# Fitting a nanobody to a RES domain protein

How can a binder cover greasy side chains while satisfying the charges beside them? This site on a RES domain-containing protein from Chamaesiphon mixes aromatic and aliphatic groups with arginine and glutamate, which are costly to bury without polar partners. All structures and outcomes here are computed, and none has been tested experimentally.

Target sequence: MIWRICEATFAESAFSGEGARIVGGRWNSKGKRMVYTAEHLSLAILEVFVHLNVPTGERDFFVAIKAEISDDLEIEYMNVDRLPTDWCLSSSKSSLQSLGDEWIDSGRTPILAVPSAIVPQEFNYLINPLHPQFDVLIIHQAQSFNFDARMWK

Starting nanobody: DVQLVESGGGLVQAGGSLRVSCAASGRTFSTYLMGWFRQAPGKEREFVAAIGWNGGYTYYADSVKGRFTISRDSAKNTVYLQMNSLKPEDTAVYYCAALADSGGLIYNKEENVAYWGQGTQVTVSS

Folding the sequences together gives this model.
């Protein structure tokens, strides 16, 4: 019941955490594998859409990937009170990376739910692909995804 | 690991054409978006174009749309940037880049570049 949208080139590696390991991300420093997903497909769409600088409605660039979280997978929830006041801003990136790195290094849970910087009332789910329980995650075949043309007016 | 080697830069008259090439190392090529950034003197490096692994998806900065074409030859693991209708403003060092999946689609930002080439100079004379 979690979703990832990515460029079609990344479809087969989308749950490996390799890109995040190489270049880092909002919640991880370089060197840490982490998979970034959203609790809803609509949230995943928004997370991608806010970063688009190029019209994409004329080309089929993306896939959507659904994954199922069984009851056996432990989900840890980030306490919002632990976040810096300006955690939504890019200036807080190093603080968020430290929190995510600590969680990855701990190995205590396979999934960490964090608030979305775009829709803070909803969660993005960070996945540790090296956690022993990762293989319990059921990853579905990637499906072609197109943004609705009306999103550009 | 990915190794990227550019070639084909040079001096060209305004309105002219030039093609730059980037040879990439084998298996790791297929797991990245491949693309080009450029840096004019005194300016920050900016995105130019990118192409997906299977050659079907292309991305362009607004400043080059309609003039530049990115392509690939999968048999040679090579990415090409065909630059037509060149302007003096296109003068820059052009860098081949391998763009990683960072969990967001910020493929036009240099912070998502996993590997850089050494760069090739393109100079467009007026």
């Amino acid at each position: 019941m979690i979703w990832r949208i990515c460029e079609a080139t990344f479809a087969e590696s989308a749950f490996s955490g390799e890109g995040a390991r190489i270049v880092g991300g909002r919640w991880n420093s370089k060197g840490k594998r982490m998979v970034y997903t959203a609790e809803h497909l609509s949230l995943a769409i928004l997370e991608v859409f806010v970063h688009l600088n190029v019209p994409t409605g004329e080309r089929d660039f993306f896939v959507a990937i659904k994954a199922e979280i069984s009851d056996d997978l432990e989900i840890e929830y980030m306490n919002v009170d632990r976040l810096p006041t300006d955690w939504c801003l890019s200036s807080s990136k190093s603080s968020l990376q430290s929190l995510g790195d600590e969680w990855i290094d701990s190995g205590r849970t396979p999934i960490l739910a964090v608030p979305s910087a775009i829709v803070p009332q909803e969660f993005n789910y960070l996945i540790n692909p090296l956690h022993p329980q990762f293989d319990v995650l059921i990853i579905h075949q990637a499906q072609s995804f197109n943004f609705d043309a009306r999103m550009w007016k | 690991d990915v190794q990227l080697v550019e070639s084909g830069g040079g001096l060209v008259q305004a309105g002219g054409s030039l093609r730059v090439s980037c040879a990439a190392s084998g298996r790791t090529f297929s797991t990245y978006l491949m693309g080009w950034f450029r840096q004019a003197p005194g300016k920050e490096r900016e995105f130019v174009a990118a192409i997906g692994w299977n050659g079907g998806y292309t991305y362009y900065a607004d400043s080059v749309k309609g003039r530049f074409t990115i392509s690939r030859d999968s048999a040679k693991n090579t990415v090409y940037l065909q630059m037509n209708s060149l302007k003096p403003e296109d003068t820059a060092v052009y860098y081949c880049a391998a763009l990683a999946d960072s969990g967001g689609l910020i493929y036009n930002k240099e912070e998502n570049v996993a590997y850089w080439g050494q760069g090739t100079q393109v100079t467009v004379s007026s």

Numbering runs sequentially along each chain, without an antibody scheme. Replacements are always in the binder, and target residues are identified as such. Each variant is built on and compared with the template, the best design so far.

## 1. Positions 53 and 104

Do Trp53Ser and Gly104Met make the nanobody a weaker predicted binder? No, a stronger one, and both enter the template.

In CDR2, serine keeps tryptophan's packing and backbone hydrogen bond with target Thr9, so the large ring appears dispensable. In CDR3, methionine brushes target Glu47 and His51, where glycine had no steady contact. Either replacement could supply the gain.

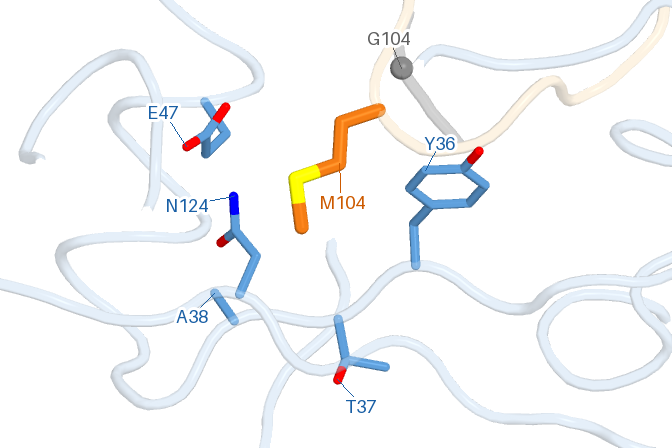
Gly104Met near target Tyr36 and Glu47, with the old residue gray, the new orange and target residues blue. Only one of the repeated predictions is pictured each time, with dashes for its possible hydrogen bonds; the text counts only contacts that most of the models share.

## 2. Positions 114 and 115

Do Ala114Thr and Tyr115Leu weaken or strengthen predicted binding? They weaken it greatly, leaving no reliable pose.

Ala114 grazes target Ile22 and Val23, while Tyr115 has no steady contact. These sparse contacts do not explain the loss, though the two residues may support CDR3's shape.

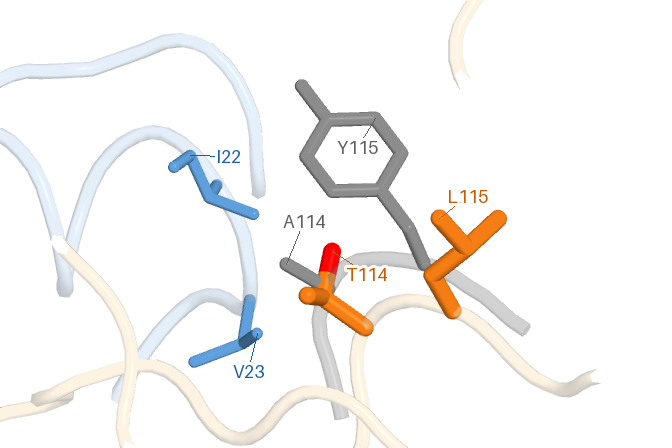
Ala114Thr and Tyr115Leu, with target Ile22 and Val23.

## 3. Positions 32, 101 and 108

Do Tyr32Leu, Asp101Thr and Asn108Thr push predicted affinity up or down? Far down, and the binder cannot be placed with confidence.

The template's Tyr32 rests on target Ile22, and Asn108 grazes target Asn53. Asp101 forms a salt bridge with target Arg4, packs against target Phe10 and hydrogen-bonds backbone to backbone with target Ala20. Neutral threonine cannot form that bridge, a plausible but unproven cause.

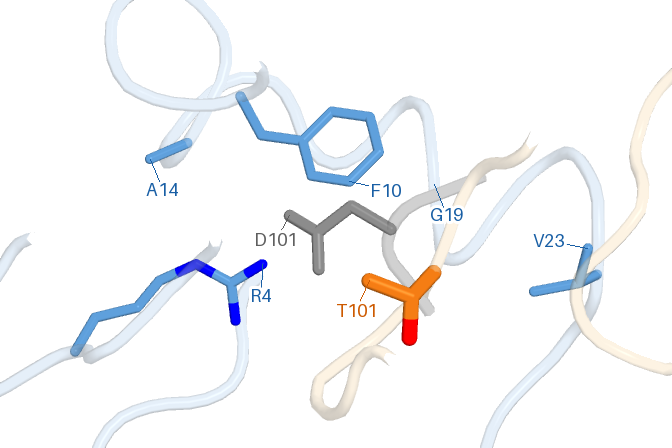
Asp101Thr, with target Arg4 and Phe10.

## 4. Positions 33, 101 and 104

With Leu33Ala, Asp101Ala and Met104Gly, is the modelled complex more or less stable? Much less stable, with no dependable pose.

Alanine offers little to replace Leu33's packing against target Glu7 and Phe10, and position 101 again loses its charge. Both seem likelier culprits than Met104Gly, which restores the starting residue at a faint contact.

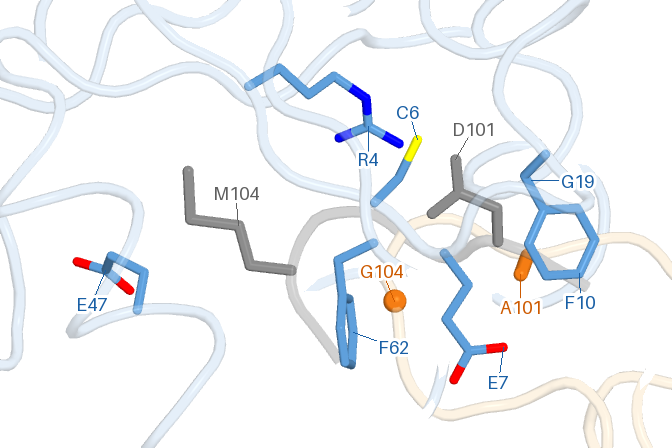
Asp101Ala and Met104Gly, with target Arg4, Phe10 and Glu47.

## 5. Positions 33, 57 and 103

Is the Leu33Trp, Tyr57Gln, Gly103Ala variant predicted to bind more weakly than the template, or more strongly? Far more weakly, and no convincing pose emerges.

Tryptophan may be too bulky for Leu33's place against target Glu7 and Phe10. Glutamine removes a tyrosine that packs on target Asp60 and Phe61 and hydrogen-bonds to the former's backbone. Gly103 only skims target Arg4 and Tyr36. The three effects cannot be separated.

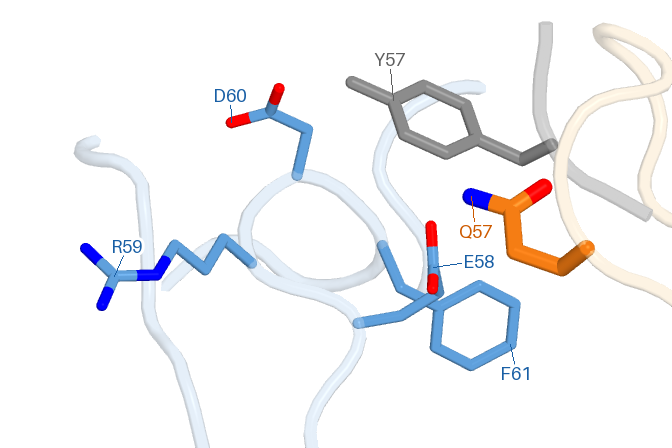
Tyr57Gln, with target Asp60 and Phe61.

## 6. Positions 31, 53 and 99

Do Thr31Ile, Ser53Ala and Leu99Phe make this a weaker predicted binder? Yes, much weaker.

Position 31 still grazes target Thr9 and Phe10, position 99 still grazes the latter, and Ala53 keeps serine's contacts with target Thr9. Binder Ala100 even gains packing on target Gly19. The contacts leave this decline unexplained.

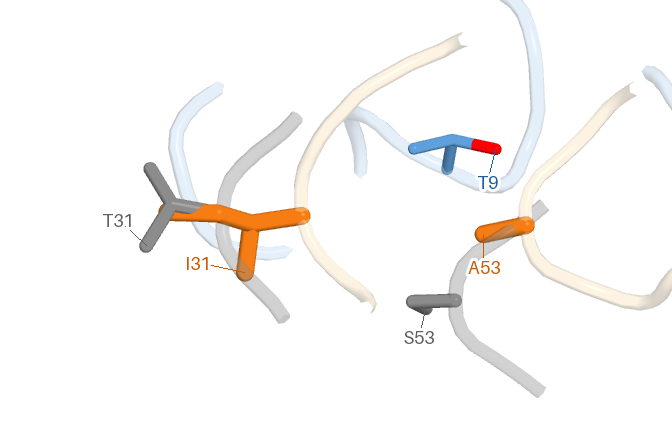
Ser53Ala and Thr31Ile beside target Thr9.

## 7. Positions 33, 57 and 106

Do Leu33Phe, Tyr57Leu and Ile106Phe weaken or strengthen modelled binding? They weaken it sharply.

Phe33 still packs on target Glu7 and Phe10, and Phe106 on target His51. Leu57 loses the hydrogen bond to target Asp60 and lies against target Glu7, Phe61 and Phe62. Two added rings may strain the fit, or leucine may cover the carboxylate without satisfying it.

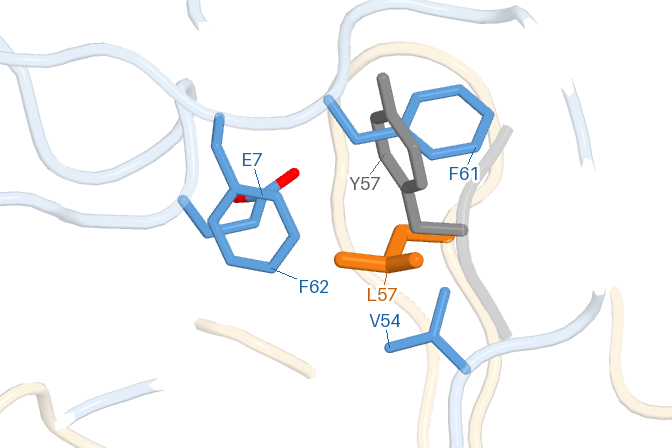
Tyr57Leu near target Glu7, Phe61 and Phe62, with the old binder overlaid on the new pose.

## 8. Positions 57, 100 and 105

Which way do Tyr57His, Ala100Leu and Leu105Thr move predicted affinity? Neither way, it seems, so the template stands.

His57 keeps target Phe61 but releases target Asp60, suggesting that this hydrogen bond is expendable. Position 100 shifts from target Val23 to target Gly19 and Ile22, and position 105 still skims target His51. A new hydrogen bond from binder Ser102 to target Gly24's backbone may offset losses.

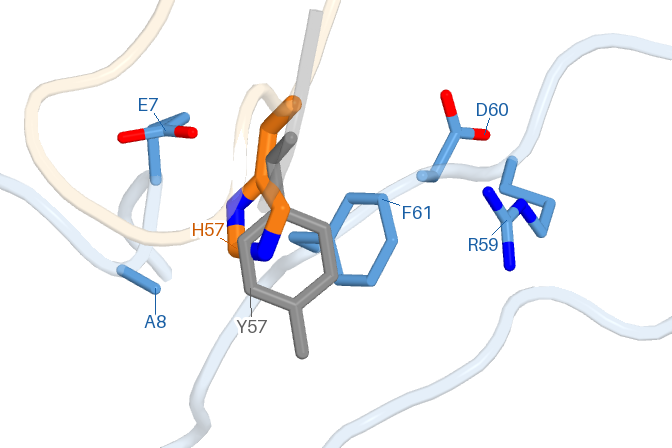
Tyr57His, with target Asp60 and Phe61.

## 9. Positions 106 and 107

Would Ile106Val and Tyr107Arg leave the modelled complex more or less stable? Less stable.

Valine, one carbon shorter, loses most of isoleucine's packing on target His51. Arginine forms a salt bridge with target Glu7, where tyrosine had no steady contact. That bridge may not repay the lost packing and the cost of stripping water from two charges.

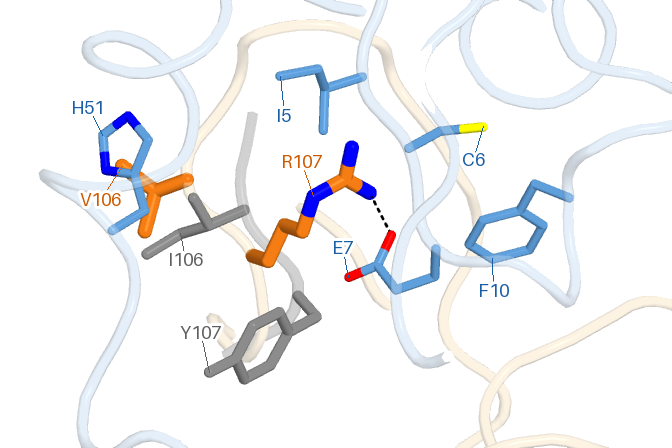
Tyr107Arg and Ile106Val near target Glu7 and His51, with the old binder overlaid on the new pose.

## 10. Positions 31 and 105

Would the Thr31Ser, Leu105Asn variant be expected to bind more weakly or more strongly? Probably neither, and the template is retained.

Ser31 keeps threonine's light touch on target Thr9 and Phe10. Asn105 packs against and hydrogen-bonds to target His51, which leucine only grazed. The new bond may merely replace one with water.

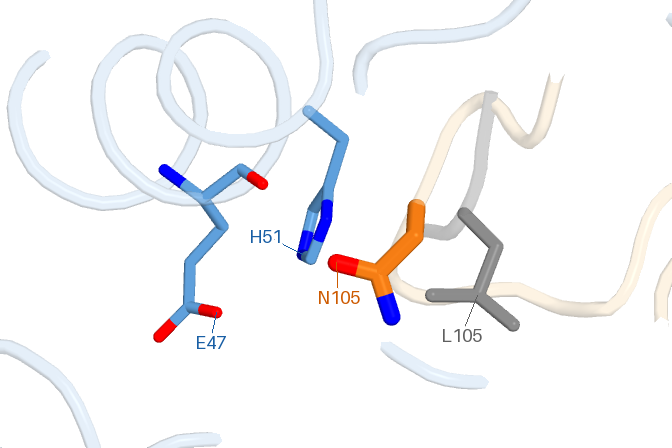
Leu105Asn, with target Glu47 and His51.

## 11. Positions 57, 99 and 112

Do Tyr57Asn, Leu99Ile and Asn112Ser make the nanobody a weaker predicted binder? No, a stronger one, and all three join the template.

Asn57 gives up target Asp60 but keeps target Phe61 and hydrogen-bonds to target Glu7, whose carboxylate suits an amide donor. Positions 99 and 112 still only brush target Phe10 and Val23, respectively. Asn57 is the likeliest contributor, though it is not tested alone.

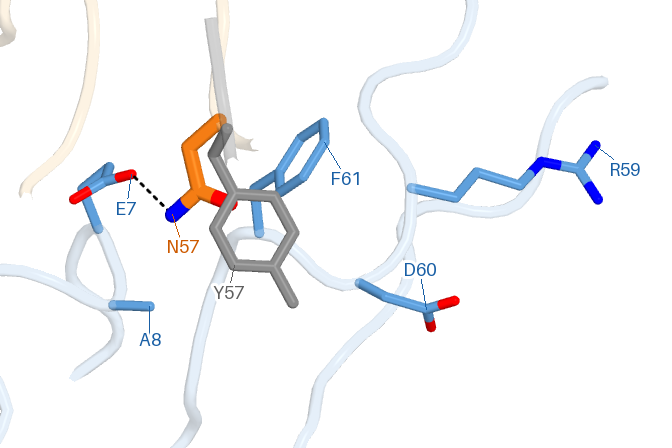
Tyr57Asn, with target Glu7, Asp60 and Phe61.

## 12. Positions 103 and 108

Do Gly103Ala and Asn108Phe weaken or strengthen predicted binding? They strengthen it, and both are carried forward.

Alanine's methyl turns a glancing contact with target Tyr36 into packing, so Gly103Ala alone probably does not explain variant 5. Phe108 trades a hydrogen bond to target His51's backbone for one from its own backbone to target Asn53, and covers target Val54.

Elsewhere, framework Phe47 reaches target Val54, Leu105 meets target Val48, and Tyr107 hydrogen-bonds to target Glu7's backbone. These gains apparently outweigh Asp101's lost backbone bond to target Ala20.

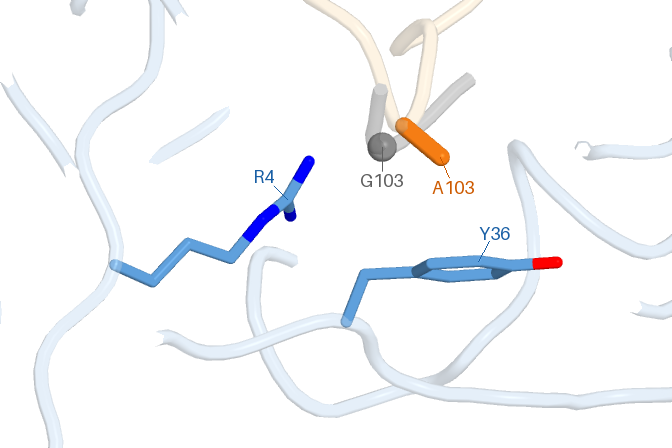
Gly103Ala, with target Arg4 and Tyr36.

## 13. Positions 105 and 106

Do Leu105Thr and Ile106Leu send predicted affinity up or down? Neither, it appears, and they are not adopted.

Both positions keep their packing, 105 on target Val48 and 106 on target His51. Binder Tyr107 gains target Cys6, while Phe47 loses target Val54 and Phe108 loses its bond to target Asn53. These shifts may roughly cancel.

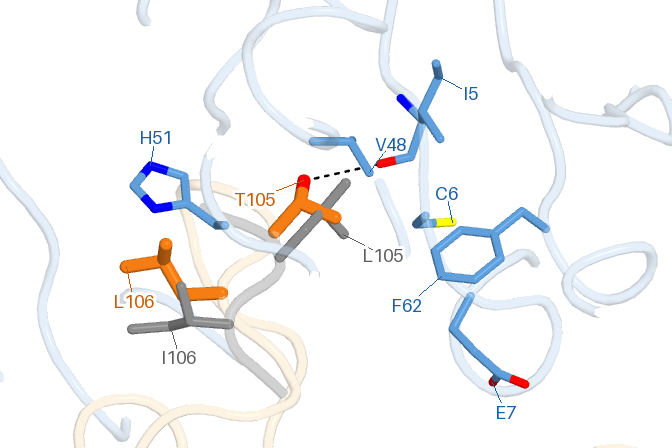
Leu105Thr and Ile106Leu, with target Val48 and His51.

## 14. Positions 102 and 107

With Ser102Gly and Tyr107Arg, is the modelled complex more or less stable? Less stable.

The template's Tyr107 now packs against target Glu7, Phe10 and Phe62, besides its hydrogen bond. Arginine abandons all this and only skims target His51 and Asn53, while Ile106 loses its packing on the histidine. New backbone bonds from Gly102 and Ala103 to target Arg4 apparently cannot compensate.

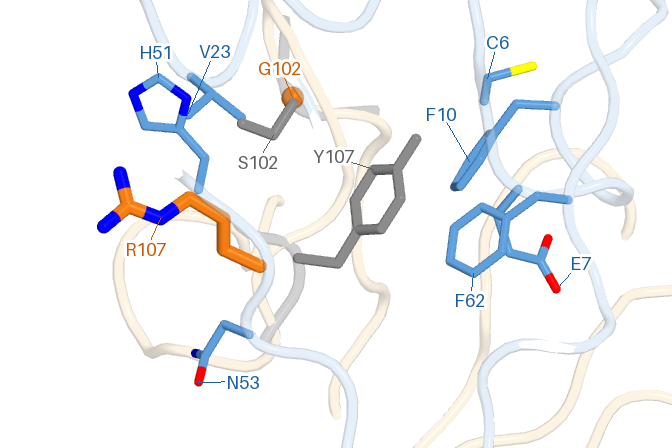
Tyr107Arg and Ser102Gly, with target Glu7, Phe10, His51 and Phe62.

## 15. Positions 57 and 101

Is the Asn57Ser, Asp101Glu variant predicted to bind more weakly or more strongly? More weakly, most likely.

Ser57 retains the contacts with target Glu7 and Phe61, and Glu101 those with target Arg4 and Phe10, salt bridge included. The contacts give no explanation, although altered side-chain lengths could worsen their geometry.

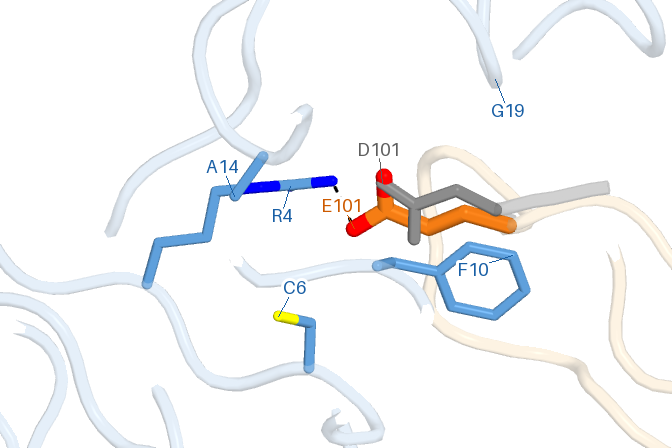
Asp101Glu, with target Arg4 and Phe10.

## What this target wants

Variant 12 is the best design, with a confidently modelled interface and far stronger predicted binding than the start. It carries Trp53Ser, Tyr57Asn, Leu99Ile, Gly103Ala, Gly104Met, Asn108Phe and Asn112Ser.

Final nanobody: DVQLVESGGGLVQAGGSLRVSCAASGRTFSTYLMGWFRQAPGKEREFVAAIGSNGGNTYYADSVKGRFTISRDSAKNTVYLQMNSLKPEDTAVYYCAAIADSAMLIYFKEESVAYWGQGTQVTVSS

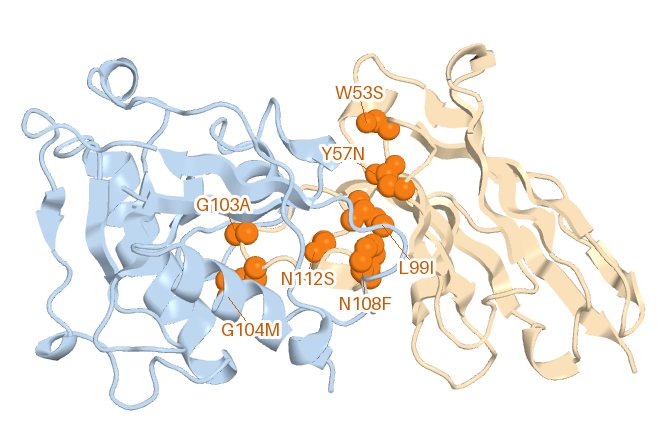
The whole final complex, with the target pale blue, the binder pale orange and side chains that differ from the start as orange spheres.

Since replacements always come in groups, preferences at single positions remain inferences. The predictions favor aspartate at 101 against target Arg4, and hydrogen-bond donors, Asn57 and Tyr59, around target Glu7. Ser53 suffices beside target Thr9, where the bond uses the binder's backbone.

The favored packing places Tyr32 on target Ile22, Leu33 and Tyr107 on target Phe10, Ala103 on target Tyr36, isoleucine or leucine at 106 on target His51, and Phe108 on target Val54. Position 105 tolerates polar side chains.

The predictions argue against resizing Leu33, replacing Asp101, putting arginine at 107, or altering Ala114 and Tyr115 together. They favor a close fit with polar partners for the target's charges, and an extra salt bridge or hydrogen bond is no guarantee of improvement.